Reading an antibody interface with a Glycomyces HPr protein

The starting design is an antibody Fv modelled against an HPr family phosphocarrier protein from Glycomyces.

Target: MAERRVKVTTEVGIQARPATVFVETAAQSAGEVFIAKTDGERHDAKSILQVLVLDVRPGDEIVLTGDDEDVLDRLAALVSASGTTGEHAGAEDGRDFADIDER

Starting design: VH: EVQLVESGGALVQPGRSLRLSCAASGFTFSLYDMHWVRQAPGKGLEWVSGIYIYGSRTGYADSVKGRFTISRDNAKNSLYLQVNSLRAEDTALYYCVKTGEFISEDGSLQYDSDYWGQGTLVTVSS VL: DIVMTQFPLSLPVTPGEPASISCRSSQSLLLGDIANFLDWYLQKPGQSPQLLIYLNSNRASGVPDRFSGSGSGTDFTLKISRVEAEDVGVYYCMQDLGRITFGQGTRLEIK

The predicted pose of the binder on its target:
């Protein structure tokens, strides 16, 4: 199985509708796809419930594991700030008191 | 059948507080993100606050940050918005909103339309 | 916040004619080259808003196929192929890639 280590930089992490798109992307792999926080247990990346329970936040590091490297790269792009991911112009006010001030 | 029923809106003076409530039924409330969206009379839509499942994560528009607090009680299928230090510009119809995607009992992702309640009116005038 | 700008703000149409509404975002709504986080809503007179299109191109349940969404990145269009009397109301674009923001609304009216 291939592995990708990714720092999550999207504004909401892996929650809400970004989590839905993440799981649907993972489901494009014929084989298993796993997600874990660093040093955490593996979870099924094709299960919306297991993904949401991880409560992945901006600033968390995750490990993606699976046989389909193209799917792993697309999943990494969904949560990473390099390129077109959801990072705003940094000092923009995307901050709330609780859920988007962490990275 | 999904239902969202808001309550708690009133006519109040500036500086006062209200607690808005939304009673939810017809879906597994704890598995959905929930939002408050407001609409001033004759104006457009403005997102106010959101609360996510599992993590107690919350979000607020800058215009209400520090004055409003969103919460949920999953045992009562209820969403709340505590609105403090009310100002004239907070006058609006406040909608309770459920997102369109949901998790079925077997953990699989399902999609439906979002749902908006009828709203509860907050009027702040001196 | 991501600023959503709609135009036109007022759109008088003749029944049976097509209509187009544009929405521009201050930054790209395309995440990972996979999905555009842009929805369209209709608020009919006296009603709560209802979802028409989600993730730019998907019609919500019960929405007629005369409604379609197109575009990507920062520029999006809602099209109505043949306007009907029941389509009157205010149309909003919305993004949820970051904190939710709405466009100003486009009032569609029968002339």
């Amino acid at each position: 199985m291939a592995e990708r280590r990714v720092k999550v930089t999207t504004e909401v992490g892996i929650q809400a509708r970004p989590a839905t798109v993440f799981v649907e992307t993972a489901a494009q792999s014929a084989g298993e796809v796993f997600i874990a926080k660093t040093d955490g247990e593996r979870h099924d990346a094709k299960s919306i419930l297991q993904v949401l329970v991880l409560d992945v936040r901006p600033g968390d590091e995750i490990v993606l594991t699976g046989d389909d490297e193209d799917v792993l790269d697309r999943l990494a792009a969904l949560v990473s700030a390099s390129g077109t991911t959801g990072e705003h112009a940094g000092a923009e006010d995307g901050r709330d008191f609780a859920d988007i001030d962490e990275r | 059948e999904v239902q969202l029923v808001e309550s708690g809106g009133a006519l109040v003076q500036p500086g006062r507080s209200l607690r808005l409530s939304c009673a939810a039924s017809g879906f597994t409330f704890s598995l959905y993100d929930m939002h408050w969206v407001r609409q001033a009379p004759g104006k457009g839509l403005e997102w106010v606050s959101g609360i996510y499942i599992y993590g107690s994560r919350t979000g607020y528009a800058d215009s209400v940050k520090g004055r409003f607090t969103i919460s949920r009680d999953n045992a009562k299928n209820s969403l709340y918005l505590q609105v403090n230090s009310l100002r004239a510009e907070d006058t609006a119809l406040y909608y309770c909103v459920k997102t369109g995607e949901f998790i079925s009992e077997d953990g699989s992702l399902q999609y439906d339309s979002d749902y908006w309640g009828q709203g509860t009116l907050v009027t702040v005038s001196s | 916040d991501i600023v959503m700008t709609q135009f036109p703000l007022s759109l008088p149409v003749t029944p049976g004619e097509p209509a187009s509404i544009s929405c521009r975002s201050s930054q790209s709504l395309l995440l990972g080259d996979i999905a555009n986080f842009l929805d369209w809503y209709l608020q009919k007179p006296g009603q709560s808003p209802q979802l028409l299109i989600y993730l730019n191109s998907n019609r919500a349940s019960g929405v007629p196929d005369r409604f379609s969404g197109s575009g990507s990145g920062t520029d999006f269009t809602l099209k109505i192929s043949r306007v009907e009397a029941e389509d009157v109301g205010v149309y909003y674009c919305m993004q949820d890639l970051g904190r939710i923001t709405f466009g100003q609304g486009t009032r569609l009216e029968i002339k």

HC and LC mark the binder's heavy and light chains, each numbered sequentially rather than by an antibody scheme. Target Arg17 forms salt bridges with LC Asp39 and Asp96, while LC CDR1 lies over target Pro18, Val21 and Leu78. The HC loops cover a hydrophobic patch of target Ile48, Leu49, Leu52 and Val53, and reach the loop around target Asp55. Every structure and outcome here comes from prediction, not experiment.

1. The first candidate combines HC Ile103Gln, HC Gly107Tyr and LC Asp96Tyr, and predicted affinity falls sharply. No reliable pose emerges. HC Ile103 had rested on target Ile48 and Leu49, and LC Asp96 had paired with target Arg17, so losing both hydrophobic contact and a salt bridge is a plausible cause.

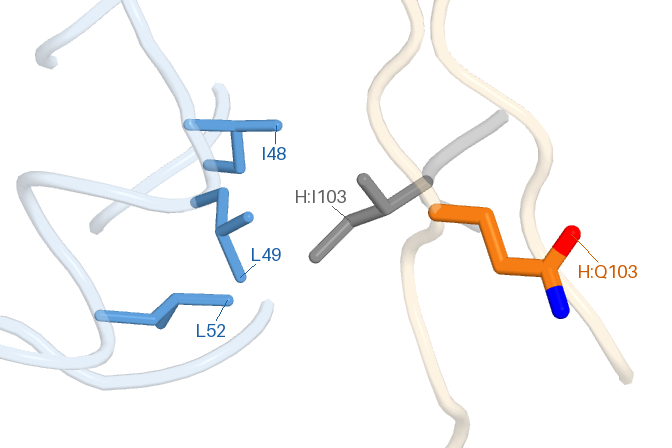
HC Ile103Gln near target Ile48, Leu49 and Leu52, with the old side chain gray, the new one orange and target residues blue. These views use one predicted model apiece and draw its polar contacts as dashes; the description keeps to bonds found in a majority of the models.

2. HC Glu101Tyr, HC Ser108Tyr and LC Arg99Phe together are predicted to strengthen binding. Where LC Arg99 only grazed target Glu11, the phenylalanine lies against Glu11 and Val12 and hydrogen bonds to Glu11 through its backbone. HC Tyr101 keeps the contact with target Arg17, and HC Tyr108 finds no lasting partner. The added packing may explain the gain, but the pose shifts and no change is isolated. This becomes the parent sequence.

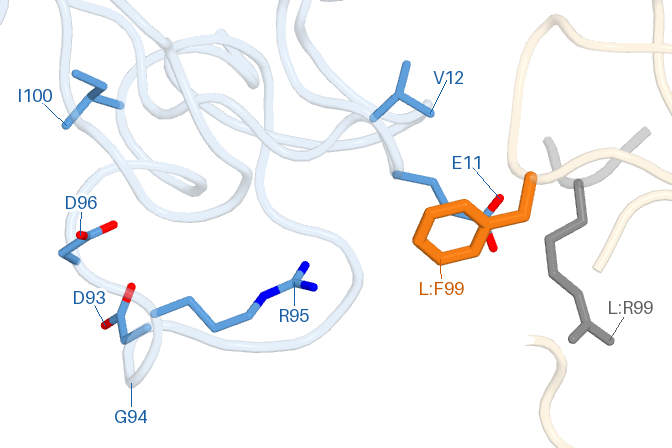
LC Arg99Phe with target Glu11 and Val12.

3. HC Arg57Ser leaves predicted affinity about level. The arginine had hydrogen bonded to the backbone of target Val12 and Val56, but sat near the positive target Arg57. Serine instead touches target Gln15 and hydrogen bonds to Asp55, while HC Ser56 gains a bond to target Arg57. The trade appears even, and the parent sequence keeps arginine.

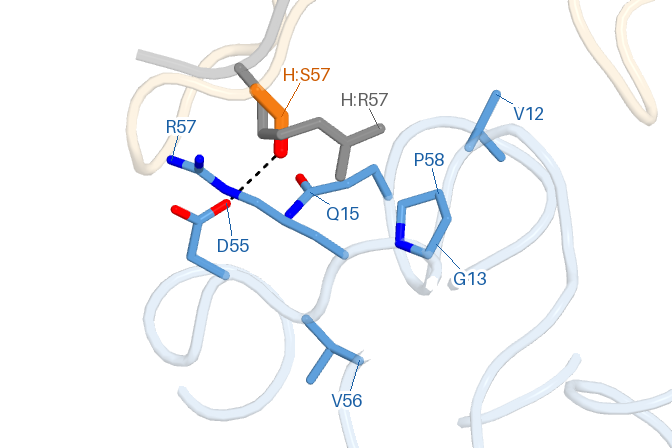
HC Arg57Ser among target Val12, Gln15, Asp55, Val56 and Arg57.

4. With HC Tyr54Asn and LC Phe99Trp, predicted affinity falls a long way. The binder cannot be placed with confidence. Asparagine may be too polar for target Leu52 and Val53, where the tyrosine lay, or tryptophan too large beside target Glu11 and Val12.

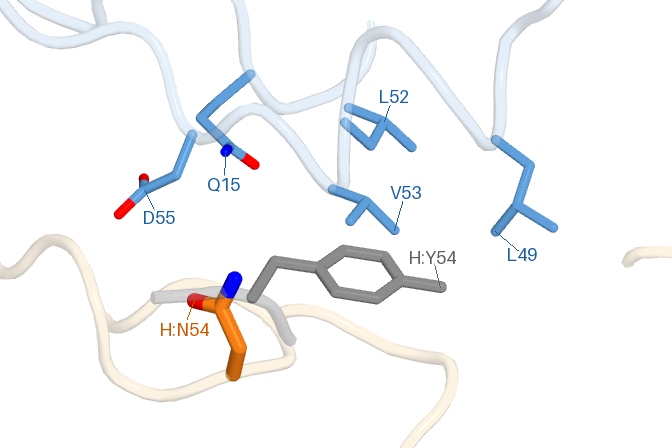
HC Tyr54Asn beside target Leu52 and Val53.

5. LC Gly32Lys alone is predicted to weaken binding greatly. The glycine only brushes target Val21 and Leu78, and the candidate has no dependable pose. Perhaps a long, charged side chain fits poorly by this hydrophobic surface, or the loop needs glycine's backbone freedom.

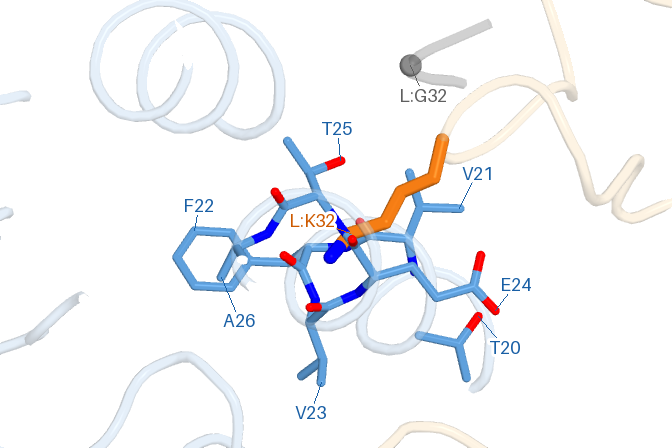
LC Gly32Lys by target residues Thr20 through Ala26.

6. Predicted affinity rises with HC Ile103Tyr. The tyrosine keeps isoleucine's contacts with target Ile48, Leu49 and Leu52 and also reaches Ala16, while HC Leu109 picks up target Arg17. The larger ring seems to cover this hydrophobic patch more fully, and it joins the parent sequence.

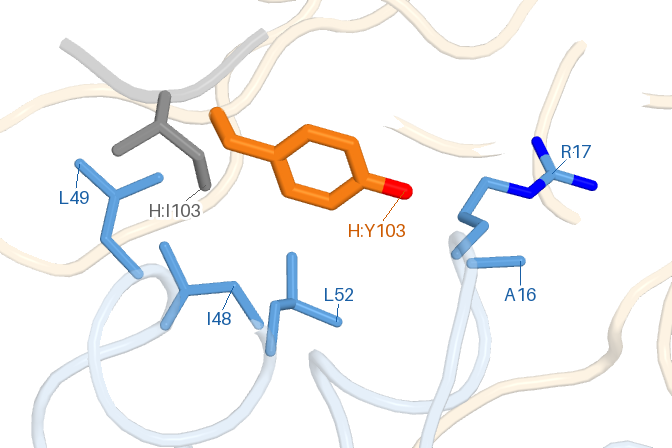
HC Ile103Tyr with target Ala16, Ile48, Leu49 and Leu52.

7. Pairing HC Asp33Tyr with HC Ser56Gln is predicted to weaken binding severely. HC Ser56 had hydrogen bonded to target Asp55 and, through its backbone, Arg57, while HC Asp33 just skimmed target Ala16. Either larger replacement could crowd the site, but there is no trustworthy pose to check.

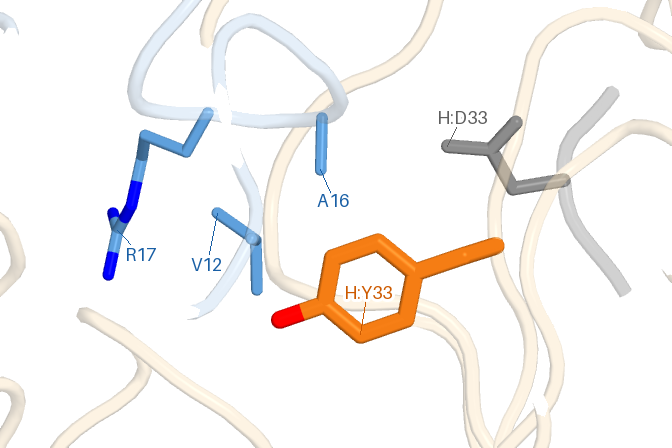
HC Asp33Tyr near target Val12, Ala16 and Arg17.

8. LC Gly98Asp makes predicted affinity fall steeply. The glycine sits at the edge of target Glu11 and Val12, so aspartate may repel the glutamate or distort the loop carrying LC Phe99. The pose is too uncertain to tell which.

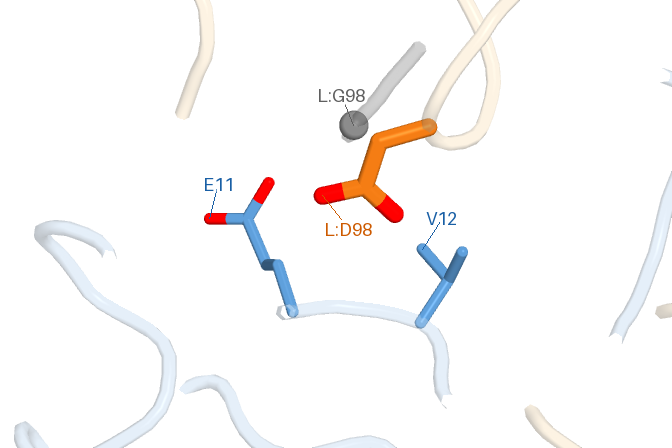
LC Gly98Asp next to target Glu11 and Val12.

9. HC Leu109Ala plus LC Asp39Glu is predicted to weaken binding. Alanine gives up leucine's packing against target Arg17 and Thr20, while glutamate preserves the salt bridge to Arg17 in a shifted pose. Either the lost packing or the longer acid could be responsible.

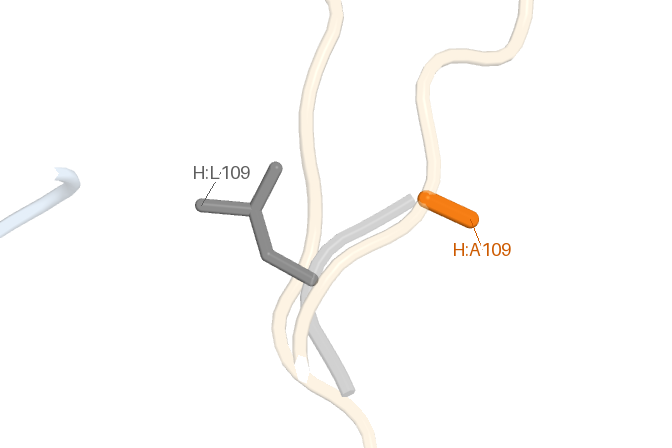
HC Leu109Ala, with no target residue near enough to draw.

10. For HC Leu109Ile with LC Leu31Ala, predicted affinity falls heavily. Isoleucine holds target Thr20 but loses Arg17. LC Leu31 had covered target Pro18, Val21 and Leu78, whereas alanine scarcely reaches Leu78. The pose moves, and HC Ser56 and Arg57 lose hydrogen bonds too, suggesting that the leucines help seat the whole binder.

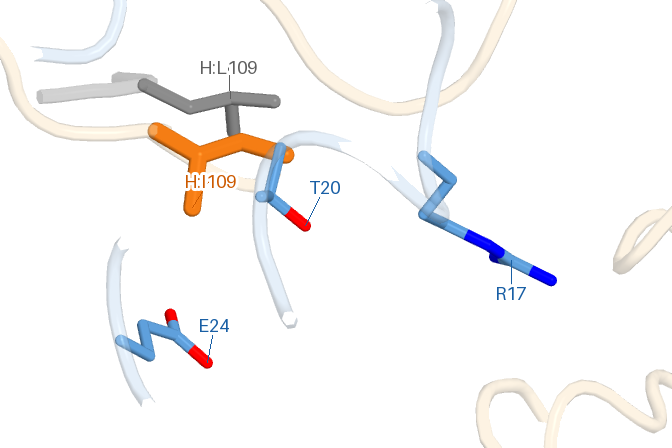
HC Leu109Ile with target Arg17, Thr20 and Glu24.

11. The candidate carrying HC Thr58Tyr, HC Ser104Ile and LC Asp39Gln is predicted to bind far more weakly. It yields no convincing pose. The two HC positions had little or no target contact, so suspicion falls on removing the charge that pairs with target Arg17, though the added bulk could also matter.

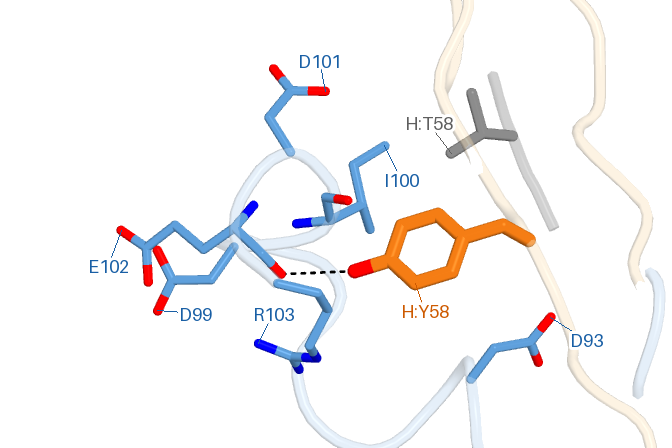
HC Thr58Tyr with target Asp93 and Asp99 through Arg103.

12. LC Ala35Val and LC Leu97Trp bring a large fall in predicted affinity. The alanine lightly touched target Val21, and the leucine sat against target Pro18. There may be little room for bigger residues along this helix, although the new placement is unresolved.

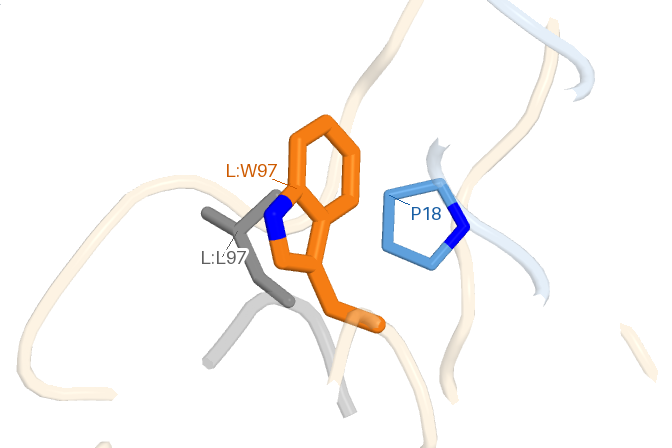
LC Leu97Trp beside target Pro18.

13. LC Asp96Asn is predicted to weaken binding drastically. Asparagine is close to aspartate in size but cannot form its salt bridge with target Arg17, and no reliable pose remains. As a lone change, this is the clearest sign that negative charge matters here.

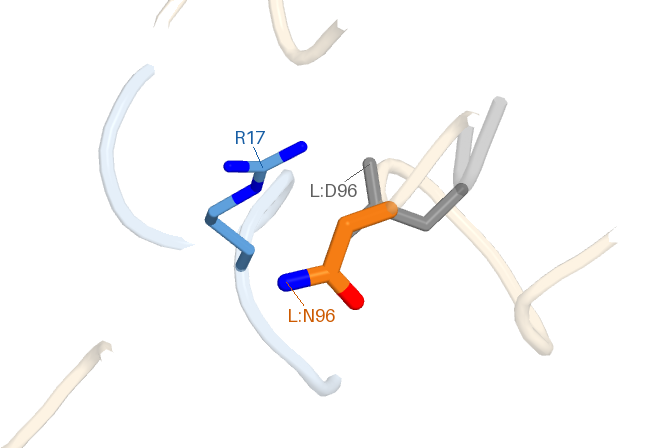
LC Asp96Asn with target Arg17.

14. Predicted affinity falls with HC Arg57Asp. In the current parent sequence, the arginine bonds to the backbone of target Val12 and Val56 and forms a salt bridge with Asp55. Aspartate loses these and puts its own negative charge near Asp55, and the pose shifts. Since serine was tolerated earlier, repulsion is a likelier cause than the absence of arginine.

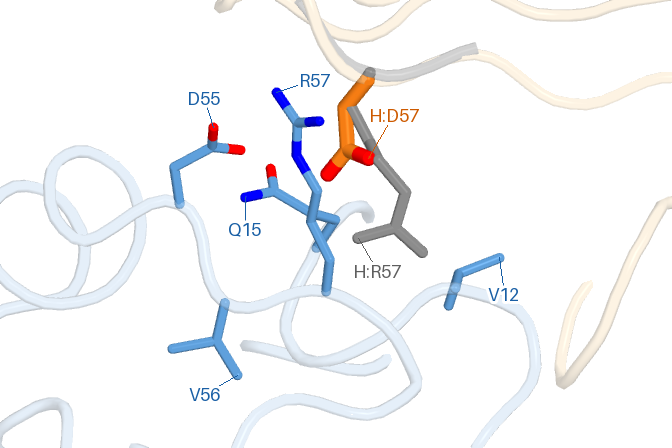
HC Arg57Asp among target Val12, Gln15, Asp55, Val56 and Arg57.

15. Combining HC Leu109Asp and LC Leu97Tyr is predicted to weaken binding greatly. The aspartate retains target Thr20 but not Arg17, despite their opposite charges, and the tyrosine makes only glancing contact with target Val12 and Pro18. In the altered pose, HC Tyr103 gains a hydrogen bond to target Ala16's backbone, apparently too little to offset the lost packing.

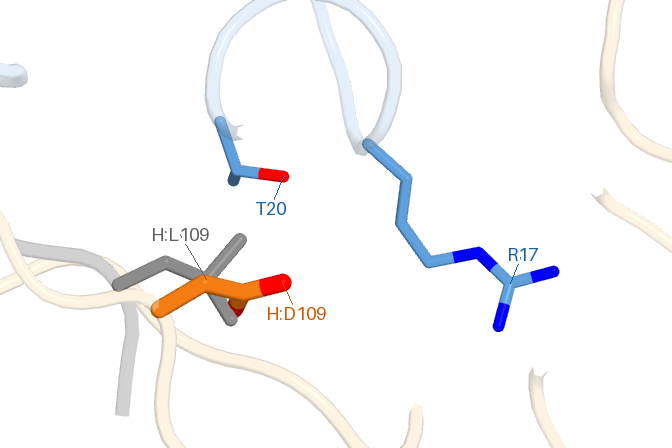
HC Leu109Asp near target Arg17 and Thr20.

16. With LC Ile34Thr and LC Leu97Arg, predicted affinity falls sharply. The isoleucine had lain against target Val21 and Glu24, and the leucine against Pro18. Both replacements are more polar, and one adds positive charge in the neighbourhood of target Arg17. Without a settled pose, these remain possible causes.

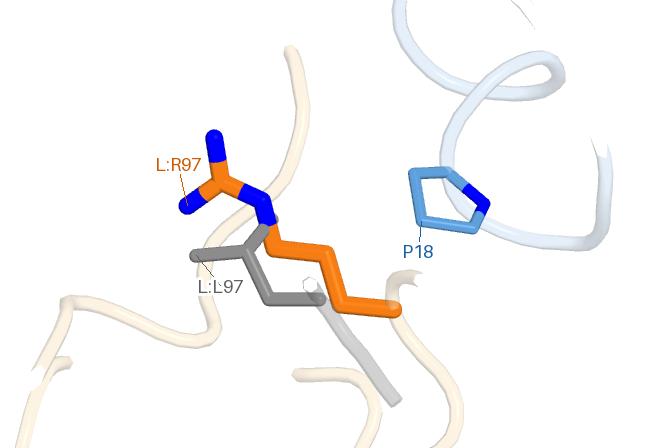
LC Leu97Arg beside target Pro18.

17. HC Tyr54Pro with HC Gly55Asn is predicted to strengthen binding. Proline keeps the contacts with target Leu52 and Val53, so an aromatic ring seems unnecessary. Asparagine adds a hydrogen bond to Val53's backbone where glycine had no stable contact. As the pose adjusts, HC Arg57 gains a hydrogen bond to target Gln15 and HC Ser56 loses one to target Arg57. Both changes enter the parent sequence, their separate contributions unknown.

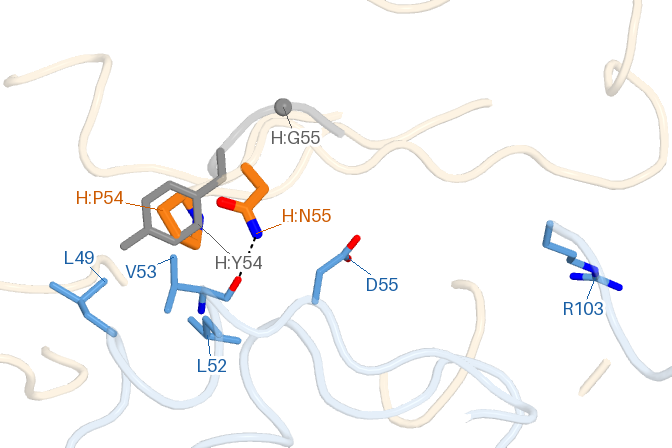
HC Tyr54Pro and Gly55Asn with target Leu49, Leu52, Val53 and Asp55.

18. HC Tyr103Trp, HC Tyr108Val and LC Asp39Met together make predicted affinity fall steeply. No dependable pose results. Methionine cannot keep the salt bridge to target Arg17, and tryptophan may overfill the space by target Ala16, Ile48, Leu49 and Leu52. HC Tyr108 had only brushed target Ile48.

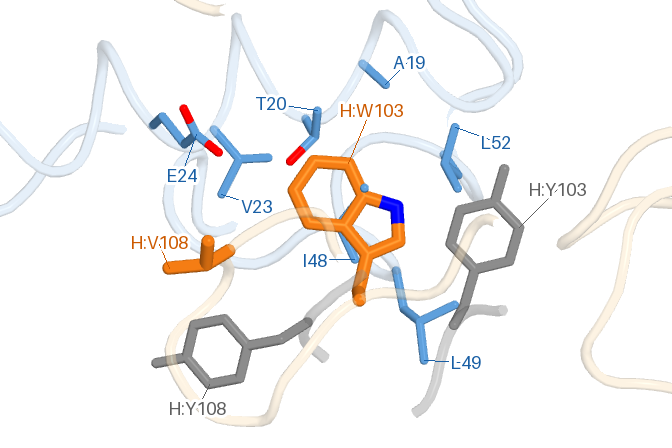
HC Tyr103Trp and Tyr108Val near target Thr20, Ile48, Leu49 and Leu52.

The best design is candidate 17, predicted to bind far more strongly than the start and modelled with a confident interface. It carries HC Tyr54Pro, Gly55Asn, Glu101Tyr, Ile103Tyr and Ser108Tyr, plus LC Arg99Phe.

Final design: VH: EVQLVESGGALVQPGRSLRLSCAASGFTFSLYDMHWVRQAPGKGLEWVSGIYIPNSRTGYADSVKGRFTISRDNAKNSLYLQVNSLRAEDTALYYCVKTGYFYSEDGYLQYDSDYWGQGTLVTVSS VL: DIVMTQFPLSLPVTPGEPASISCRSSQSLLLGDIANFLDWYLQKPGQSPQLLIYLNSNRASGVPDRFSGSGSGTDFTLKISRVEAEDVGVYYCMQDLGFITFGQGTRLEIK

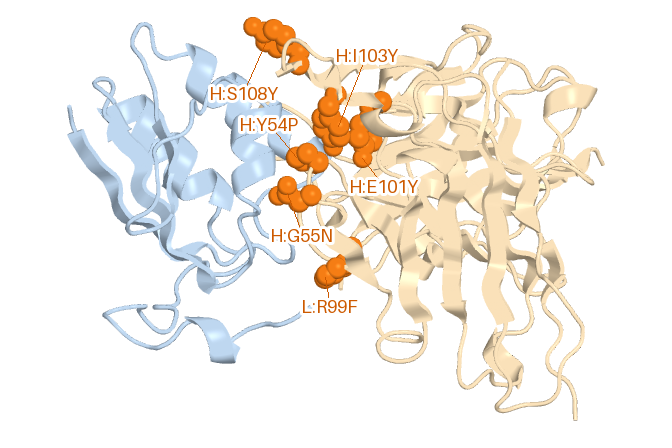
The whole final complex, with the target pale blue, the binder pale orange and side chains that differ from the start as orange spheres.

The predictions favor a binder that surrounds target Arg17, with aspartates at LC 39 and 96 and packing from HC Tyr101, HC Leu109, LC Phe37 and LC Leu55. The evidence for charge is direct at LC 96, whereas LC 39 was only changed alongside other positions.

On the nearby hydrophobic surfaces, they favor tyrosine at HC 103 across target Ala16, Ile48, Leu49 and Leu52, a nonpolar ring at HC 54, and aliphatic side chains at LC 31, 34 and 97 over target Pro18 and Val21. At the edges, LC Phe99 against target Glu11 and Val12 and HC Asn55 bonding to target Val53 each belong to a favorable combination, and HC 57 accepts arginine or serine.

They argue against neutralizing the acids around target Arg17, placing an acid near target Asp55 or Glu11, and putting lysine at LC Gly32. Combinations that replace the leucines at HC 109, LC 31 or LC 97 also consistently lower predicted affinity.